# Antibody variants against UPF0122 protein LCK_01291

The target was UPF0122 protein LCK_01291 from Lactobacillaceae: MNFEEKNRINGLFGFYGELLTTKQQDYLRYYFEDDYSIVEIAEAELVSRQAVSDNIKRGIDQLVKYEHVLHLQRNFEARSAIEKQVQAYIDLHYRDDETLKQLVSQLLAHEIED

The starting antibody Fv, numbered sequentially along each chain, was: VH: QVQLVQSGAEVKKPGASVKVSCKASGYSFGKRHINWVRQAPGQGLEWMGWILLNTGRTDYAQKVQGRVTMTADTSTSTAYMDLRSLRSDDTAVYYCARAIISDDGKLSFVWGQGTTVTVSS VL: DIVMTQTPLSLSVTPGQPASISCKSSQSLVDDNGDNDLYWYLQKPGQPPQLLIYEASNRASGVPDRFSGSGSGTDFTLKISRVEAEDVGIYYCMQAFERPYTFGQGTKVEIK

Co-folded model of the target and the binder:
């Protein structure tokens, strides 16, 4: 798995990880966050290498399925790009409008929380 | 050859604490869990918890939660189990253990020799 | 916690005869891969336990093929096709489906 694929899966885990089983979550954390090998996870979890590989694959497939339906990562990235444009526009054209800055800041904080 | 060597027997009074060591040799200490399991005289095995050696993350059985601390020292390749507020029913042989994937791809276990802890008044 | 119940608790076997040990769990041990997180250990006299069977039916490294495990869900069996003198000790099942990992009470196997 290349760096870009690993980074994408880590992002999906950030949005959807809580929807996975506890075992799937543990294995994905070992593999993607803690950089464990399949052998190291197998030894930690008292299972075969194949069982680790199968669980990781199923967890990844489930994360991809959730993103295909829900698009939380895609929408977050698109919103982040627009947010930067809005901030730049306000800083350039409305820097003295503290009410507008506050309302936009409140909007952005609410969106991030979701 | 992977070996786990434990510290020697201990005799303690109720209310005291004990710290059992488990030194690894013959392999990398690294990204490994060390499990702690105890066995009271004439009784079965009881899992106490594990420690992940590279992060210090632990998970303890509820029965000993609050009385046990598991630590590791990577510079000496040694794991420790500290059990506090000892009671007579803590009298047991304490084992450290870890899983190994052998050269044939099959699971096996490496166990320490055991540490006898006797708690008596 | 998952309760593991072994039967029998003691077994006296003529050398060369088969032996069978049952282990029942208070809930299913089938994980999300469809694997049974059930393990068998032998503790020979004066020794720490040693792993015999992992994931219900896989023999651990170096374990003779006279040992076999079977079962699924809540009901599991360890069989020794032909008991030898070196097989004397206490056999434990263990679940690793969820923490805390829990053991059965043990089955003491002796030679007649």
């Amino acid at each position: 798995m290349n760096f870009e694929e690993k980074n994408r899966i880590n992002g999906l885990f950030g949005f959807y990880g809580e929807l996975l089983t506890t075992k799937q979550q543990d294995y994905l954390r070992y593999y993607f966050e803690d950089d464990y090998s399949i052998v190291e996870i197998a030894e930690a979890e008292l299972v075969s290498r194949q069982a680790v590989s199968d669980n990781i694959k199923r967890g990844i497939d489930q994360l991809v399925k959730y993103e295909h339906v829900l698009h939380l990562q895609r929408n977050f990235e698109a919103r982040s790009a627009i947010e930067k444009q809005v901030q730049a526009y306000i800083d350039l054209h409305y820097r003295d409008d503290e009410t507008l800055k506050q309302l936009v800041s409140q909007l952005l904080a609410h969106e991030i929380e979701d | 050859q992977v070996q786990l060597v434990q510290s020697g027997a201990e005799v303690k009074k109720p209310g005291a604490s004990v710290k059992v060591s488990c030194k690894a040799s013959g392999y990398s200490f690294g990204k490994r869990h060390i499990n702690w399991v105890r066995q009271a005289p004439g009784q079965g095995l009881e899992w106490m918890g594990w420690i992940l050696l590279n992060t210090g993350r632990t998970d303890y059985a509820q029965k000993v939660q609050g009385r046990v601390t598991m630590t590791a020292d990577t510079s000496t390749s040694t794991a420790y189990m500290d059990l506090r507020s000892l009671r007579s029913d803590d009298t047991a042989v304490y084992y450290c253990a870890r899983a190994i994937i052998s050269d044939d791809g099959k699971l096996s276990f490496v166990w320490g020799q055991g540490t006898t802890v006797t708690v008596s008044s | 916690d998952i309760v593991m119940t072994q039967t029998p608790l003691s077994l006296s076997v003529t050398p060369g005869q088969p032996a069978s040990i049952s282990c029942k769990s208070s809930q299913s041990l089938v994980d999300d891969n469809g694997d049974n997180d059930l393990y068998w250990y032998l503790q020979k006299p004066g020794q720490p336990p040693q792993l015999l069977i992992y994931e219900a039916s896989n023999r651990a490294s170096g374990v003779p093929d006279r040992f076999s495990g079977s079962g699924s869900g809540t009901d599991f069996t360890l069989k020794i096709s032909r008991v030898e003198a070196e097989d004397v000790g206490i056999y434990y099942c263990m679940q690793a489906f969820e923490r805390p990992y829990t053991f059965g009470q043990g089955t003491k196997v002796e030679i007649k």

All structures were computed, and each mutation's effect was inferred from the predicted interface rather than measured.

## CDR-H3 and CDR-L1

The first mutant carried H:A99P (H: and L: mark the heavy and light chains; target residues have no prefix). In the parent, meaning the best design so far, H:Ala99 of CDR-H3 rested against Glu43. The mutation was predicted to be neutral and was not kept. Proline's contacts remained unknown because the mutant could not be placed reliably on the target.

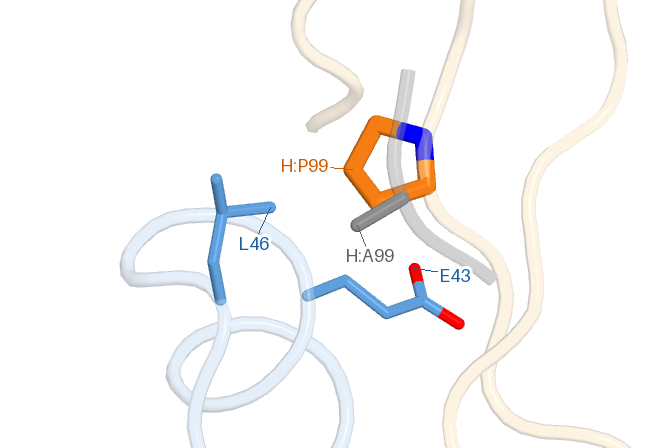
H:A99P is shown near Glu43 and Leu46, with the old side chain gray, the new one orange and target residues blue. In every panel, a dashed line is a polar contact in that particular model; the description keeps to bonds found in a majority of the models.

In CDR-L1, L:D32L replaced an aspartate that lay against Thr21, hydrogen-bonded to it, and made a backbone hydrogen bond to Arg58. The modelled interaction got weaker. No dependable structure emerged, but leucine's inability to form a side-chain hydrogen bond may have mattered.

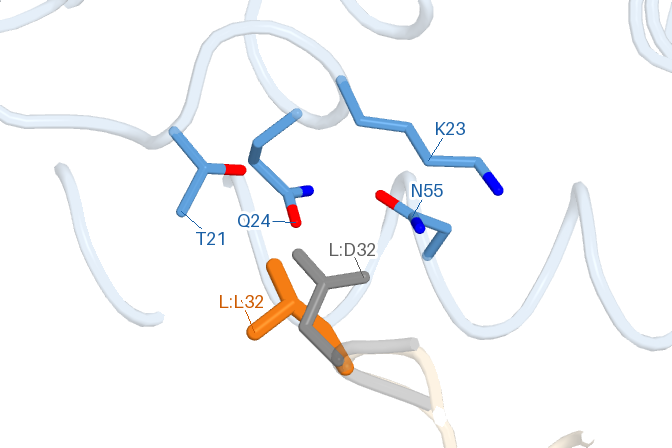
L:D32L is shown with Thr21, Lys23, Gln24 and Asn55.

L:D32S put a small polar residue in place of the same partner of Thr21 and Arg58. This was also predicted to be deleterious, and the binding geometry was uncertain. Since serine can form hydrogen bonds, the two results suggested that aspartate's reach or charge counted.

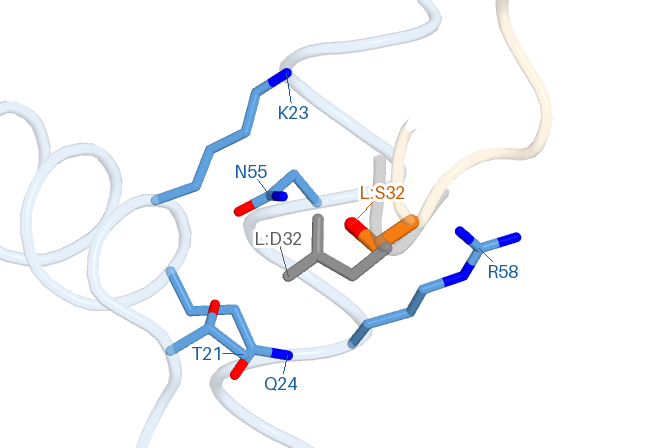
L:D32S is shown with Thr21, Lys23, Gln24, Asn55 and Arg58.

L:N33F removed an asparagine that touched Asp54 and Asn55 and hydrogen-bonded to Arg58 and the backbones of Ala51 and Asn55. The result was a weaker modelled interaction. The new contacts were unclear, though a bulky nonpolar ring probably suited this polar helix surface poorly.

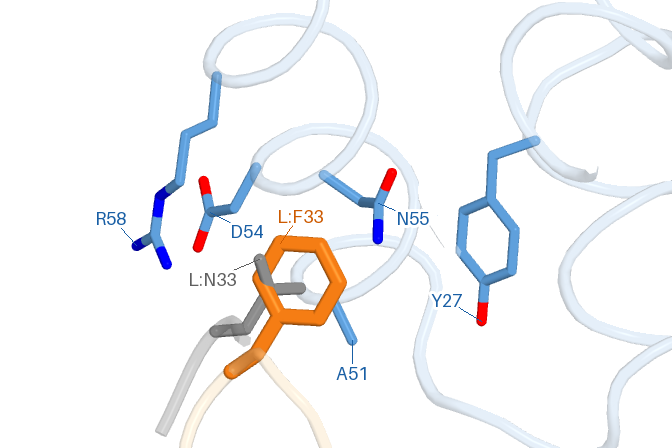
L:N33F appears among Tyr27, Ala51, Asp54, Asn55 and Arg58.

Back in CDR-H3, H:I101K changed an isoleucine that lay across Val39, Ala42 and Glu43, with a backbone hydrogen bond to Glu43. The predicted effect was neutral, so the starting design remained the parent. Lysine only grazed Leu46 and Val47, and H:Ala99 shifted from Glu43 to Leu46. Salt bridges from H:Arg32 to Glu40 and H:Arg98 to Glu43 disappeared. The contacts did not explain why such losses were tolerated.

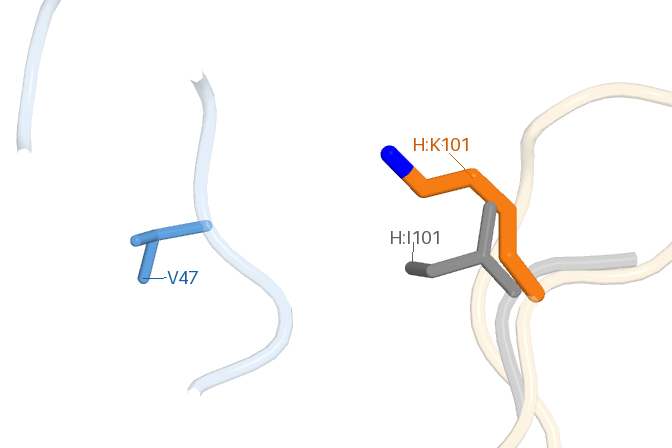
H:I101K is shown near Val47, with the old binder laid onto the new pose.

## Around the target's Leu46–Ser48 loop and the following helix

L:D35Y exchanged a CDR-L1 aspartate that only brushed Ala51. The modelled interaction got stronger, and this mutant became the parent. Tyrosine packed against Gln50, Ala51 and Asp54 and hydrogen-bonded to Asp54, while L:Tyr54 and L:Glu55 settled against Ser48. Some heavy-chain contacts, including those to Tyr30 and Tyr36, were lost. The ring probably covered helix surface that aspartate could not reach, and removing a negative charge near Asp54 may also have helped.

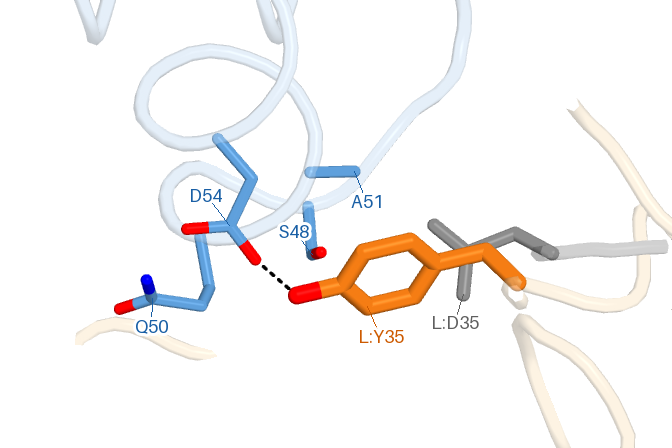
L:D35Y is shown beside Ser48, Gln50, Ala51 and Asp54.

H:L107V shortened a CDR-H3 leucine that leaned on Val47. It was predicted to be strongly deleterious. The mutant had no trustworthy docked structure, but valine, although still hydrophobic, may have been too short to reach the target's loop.

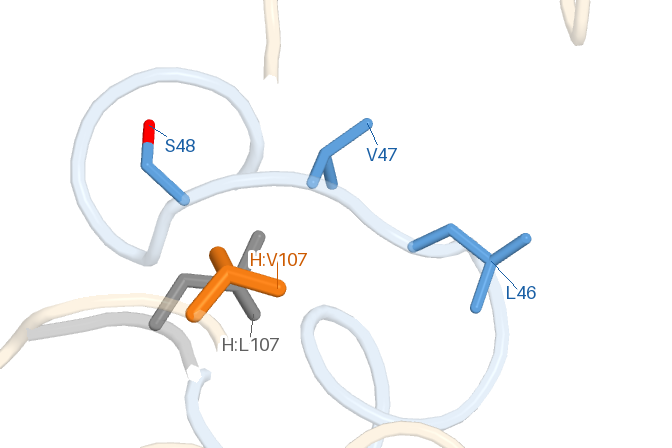
H:L107V is shown beside Leu46, Val47 and Ser48.

L:Y35N replaced the tyrosine covering Gln50, Ala51 and Asp54 with a small amide. The modelled interaction weakened, and the new contacts could not be assigned. Asparagine is uncharged too, so tyrosine's advantage apparently went beyond removing aspartate's charge.

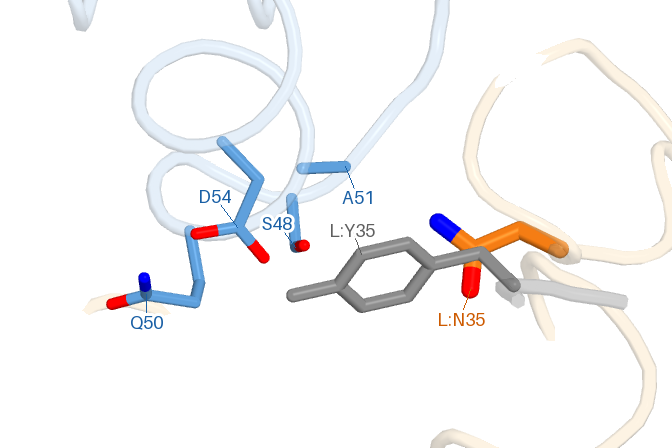
L:Y35N appears with Ser48, Gln50, Ala51 and Asp54.

L:Y35V traded the same ring, and its hydrogen bond to Asp54, for a short branched side chain. Here the modelled interaction got much weaker, again without a reliable geometry. Hydrophobicity alone seemed insufficient: of the residues tried here, only tyrosine combined a broad ring with a far-reaching hydroxyl.

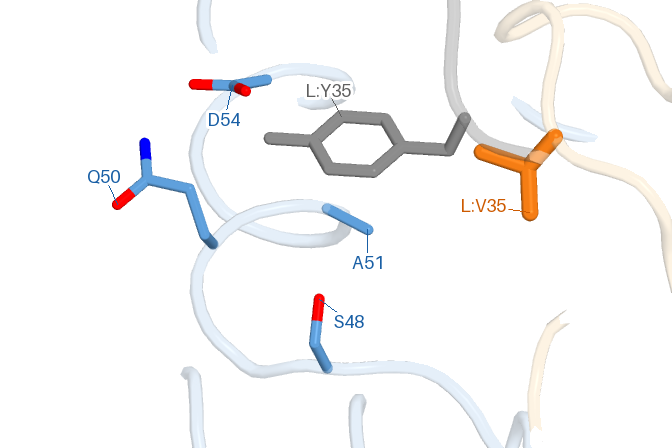
L:Y35V appears with Ser48, Gln50, Ala51 and Asp54.

L:N33Q lengthened an asparagine that, in the current parent, simply rested on Asp54. The mutation was predicted to be deleterious. Glutamine instead touched Asn55 and Arg58 and hydrogen-bonded to Arg58. Taken with the phenylalanine result, this suggested that the position favored a compact side chain, even when a longer one found partners.

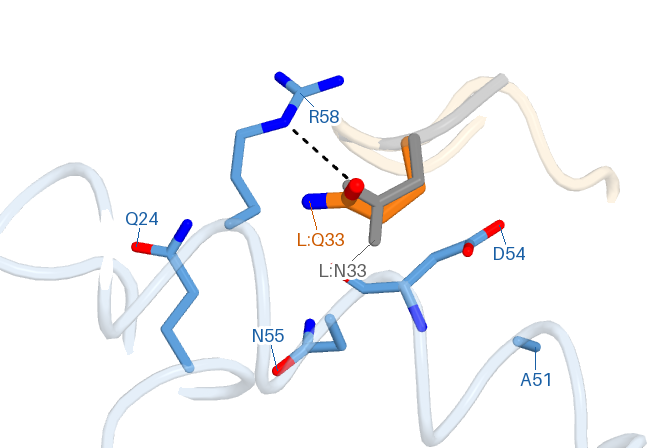
L:N33Q is shown with Gln24, Ala51, Asp54, Asn55 and Arg58.

L:D37Y replaced a CDR-L1 aspartate that formed a salt bridge with Lys23. The modelled interaction got much stronger, and the mutation was carried forward. Tyrosine lay against Lys23 and Val47 and hydrogen-bonded to Tyr27. Elsewhere, H:Leu107 reached Leu46 and H:Arg57 paired with Asp34, although L:Asp31 also lost its salt bridge to Lys23. A ring spanning the lysine and the hydrophobic loop was probably worth more than those charge pairs.

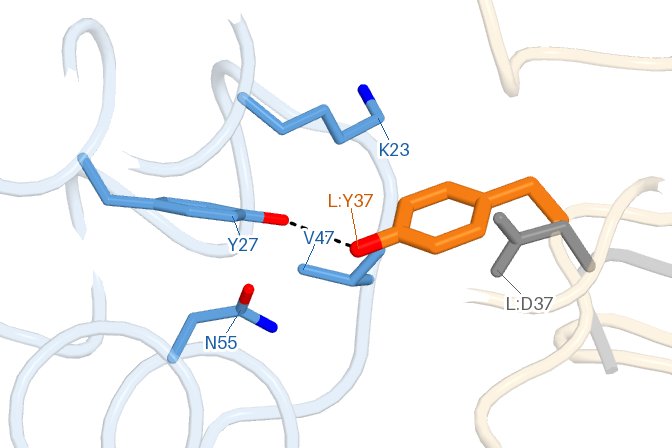
L:D37Y is shown among Lys23, Tyr27, Val47 and Asn55.

## CDR-H2 and CDR-L2

H:W50L removed a CDR-H2 tryptophan in only glancing contact with Tyr30. The modelled interaction was essentially unchanged, and tryptophan stayed. Leucine found no consistent partner, while H:Asn54 gained packing against Tyr36. The large ring apparently contributed little in this parent.

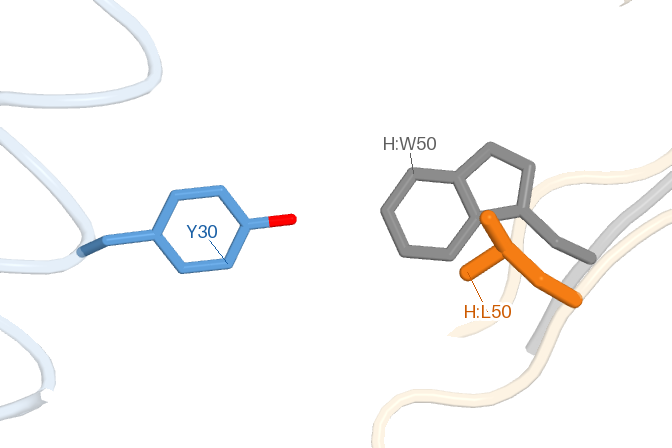
H:W50L is shown near Tyr30.

In CDR-L2, L:E55Y replaced a glutamate that sat against Ser48 and hydrogen-bonded to both its side chain and its backbone. A strongly deleterious effect was predicted. Tyrosine touched Val47, Ser48 and Ala51 and kept the backbone bond, but lost the bond to the serine hydroxyl. The added packing apparently could not replace a carboxylate that held both parts of the serine.

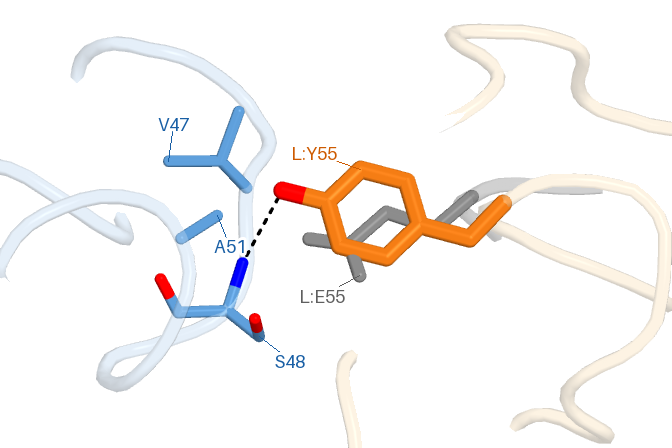
L:E55Y is shown beside Val47, Ser48 and Ala51.

## CDR-H1 and CDR-L3

H:K31L changed a CDR-H1 lysine that hydrogen-bonded to the backbone of the target's Asp35 and lay along Tyr36 and Glu40. It was predicted to be neutral and was not adopted. Leucine made no lasting contact, H:Arg32 lost its salt bridge to Glu43, and H:Asn54 gained packing against Tyr36. The lysine's contacts therefore seemed dispensable.

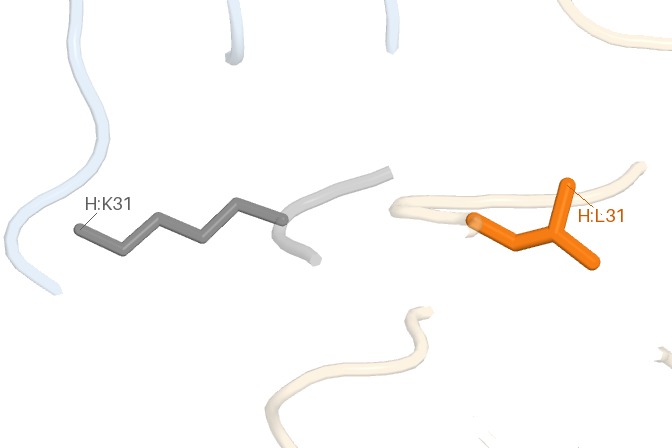
H:K31L is shown with the old binder laid onto the new pose and no target residue close enough to draw.

H:H33S substituted serine for a histidine resting on Ala44. This was predicted to be beneficial, and the mutant became the parent. Serine still touched Ala44 and now hydrogen-bonded to its backbone, as did H:Trp50. H:Asn35 reached Leu46 and L:Tyr37 reached Ala51, while losses included the H:Arg57 salt bridge and L:Tyr39 packing against Leu46. The smaller residue probably let the target's backbone settle closer to the heavy chain.

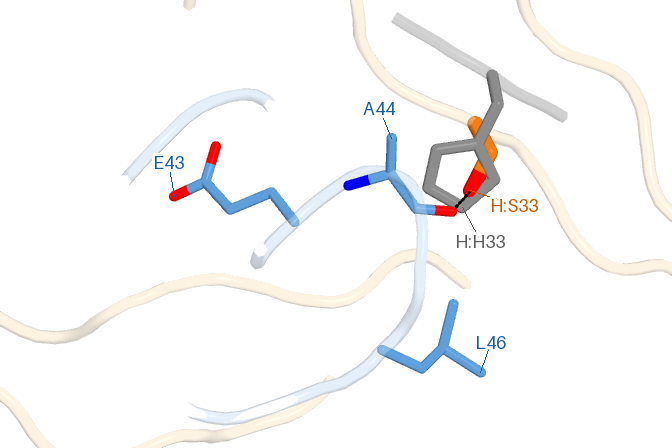
H:H33S is shown beside Glu43, Ala44 and Leu46.

In CDR-L3, L:A96E replaced an alanine that scarcely reached Lys23. The modelled interaction stayed about the same, so the parent was retained. Glutamate made a salt bridge and a backbone hydrogen bond to Lys23 and touched Leu46. These gains may have been offset by repulsion from nearby Glu45 and the loss of L:Phe97 packing against Lys23.

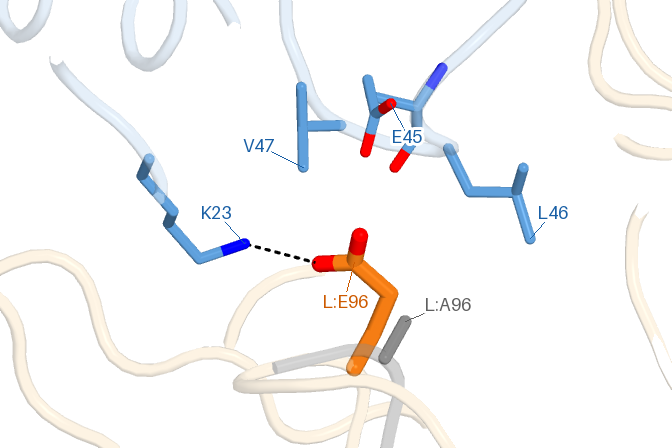
L:A96E is shown among Lys23, Glu45, Leu46 and Val47.

## The whole interface

The best design combined L:D35Y, L:D37Y and H:H33S, and its modelled interaction was much stronger than that of the starting Fv: VH: QVQLVQSGAEVKKPGASVKVSCKASGYSFGKRSINWVRQAPGQGLEWMGWILLNTGRTDYAQKVQGRVTMTADTSTSTAYMDLRSLRSDDTAVYYCARAIISDDGKLSFVWGQGTTVTVSS VL: DIVMTQTPLSLSVTPGQPASISCKSSQSLVDDNGYNYLYWYLQKPGQPPQLLIYEASNRASGVPDRFSGSGSGTDFTLKISRVEAEDVGIYYCMQAFERPYTFGQGTKVEIK

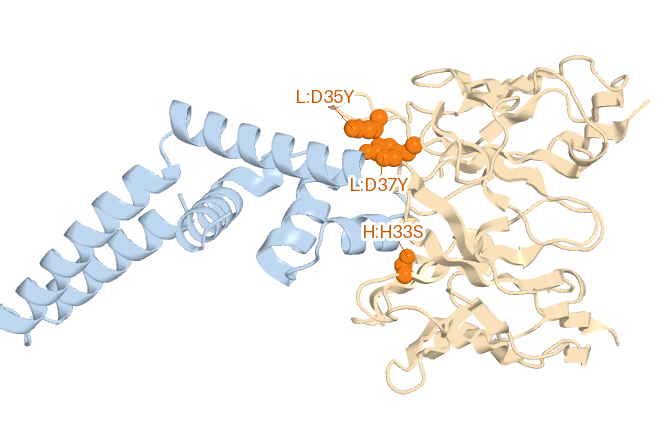
The final complex is shown with the target pale blue, the binder pale orange and side chains that differ from the start as orange spheres.

The predictions favored a binder that surrounded the target's Leu46–Ser48 loop and covered the adjacent helices. That meant tyrosines at L:35, against Gln50, Ala51 and Asp54, and at L:37, against Lys23, Val47 and Ala51. It also meant leucine's hydrophobic reach at H:107, a glutamate at L:55 to hold Ser48, and a small hydrogen-bonding residue at H:33 beside Ala44. Aspartate at L:32 and asparagine at L:33 were preferred to every replacement tried.

The predictions disfavored smaller residues at L:35 or H:107, larger ones at L:33, and a ring in place of the L:55 carboxylate. The mutations tried at H:31, H:50, H:99, H:101 and L:96 made little difference. Salt bridges were a poor guide to predicted binding, and aromatic rings helped where they added packing without giving up close-fitting hydrogen bonds.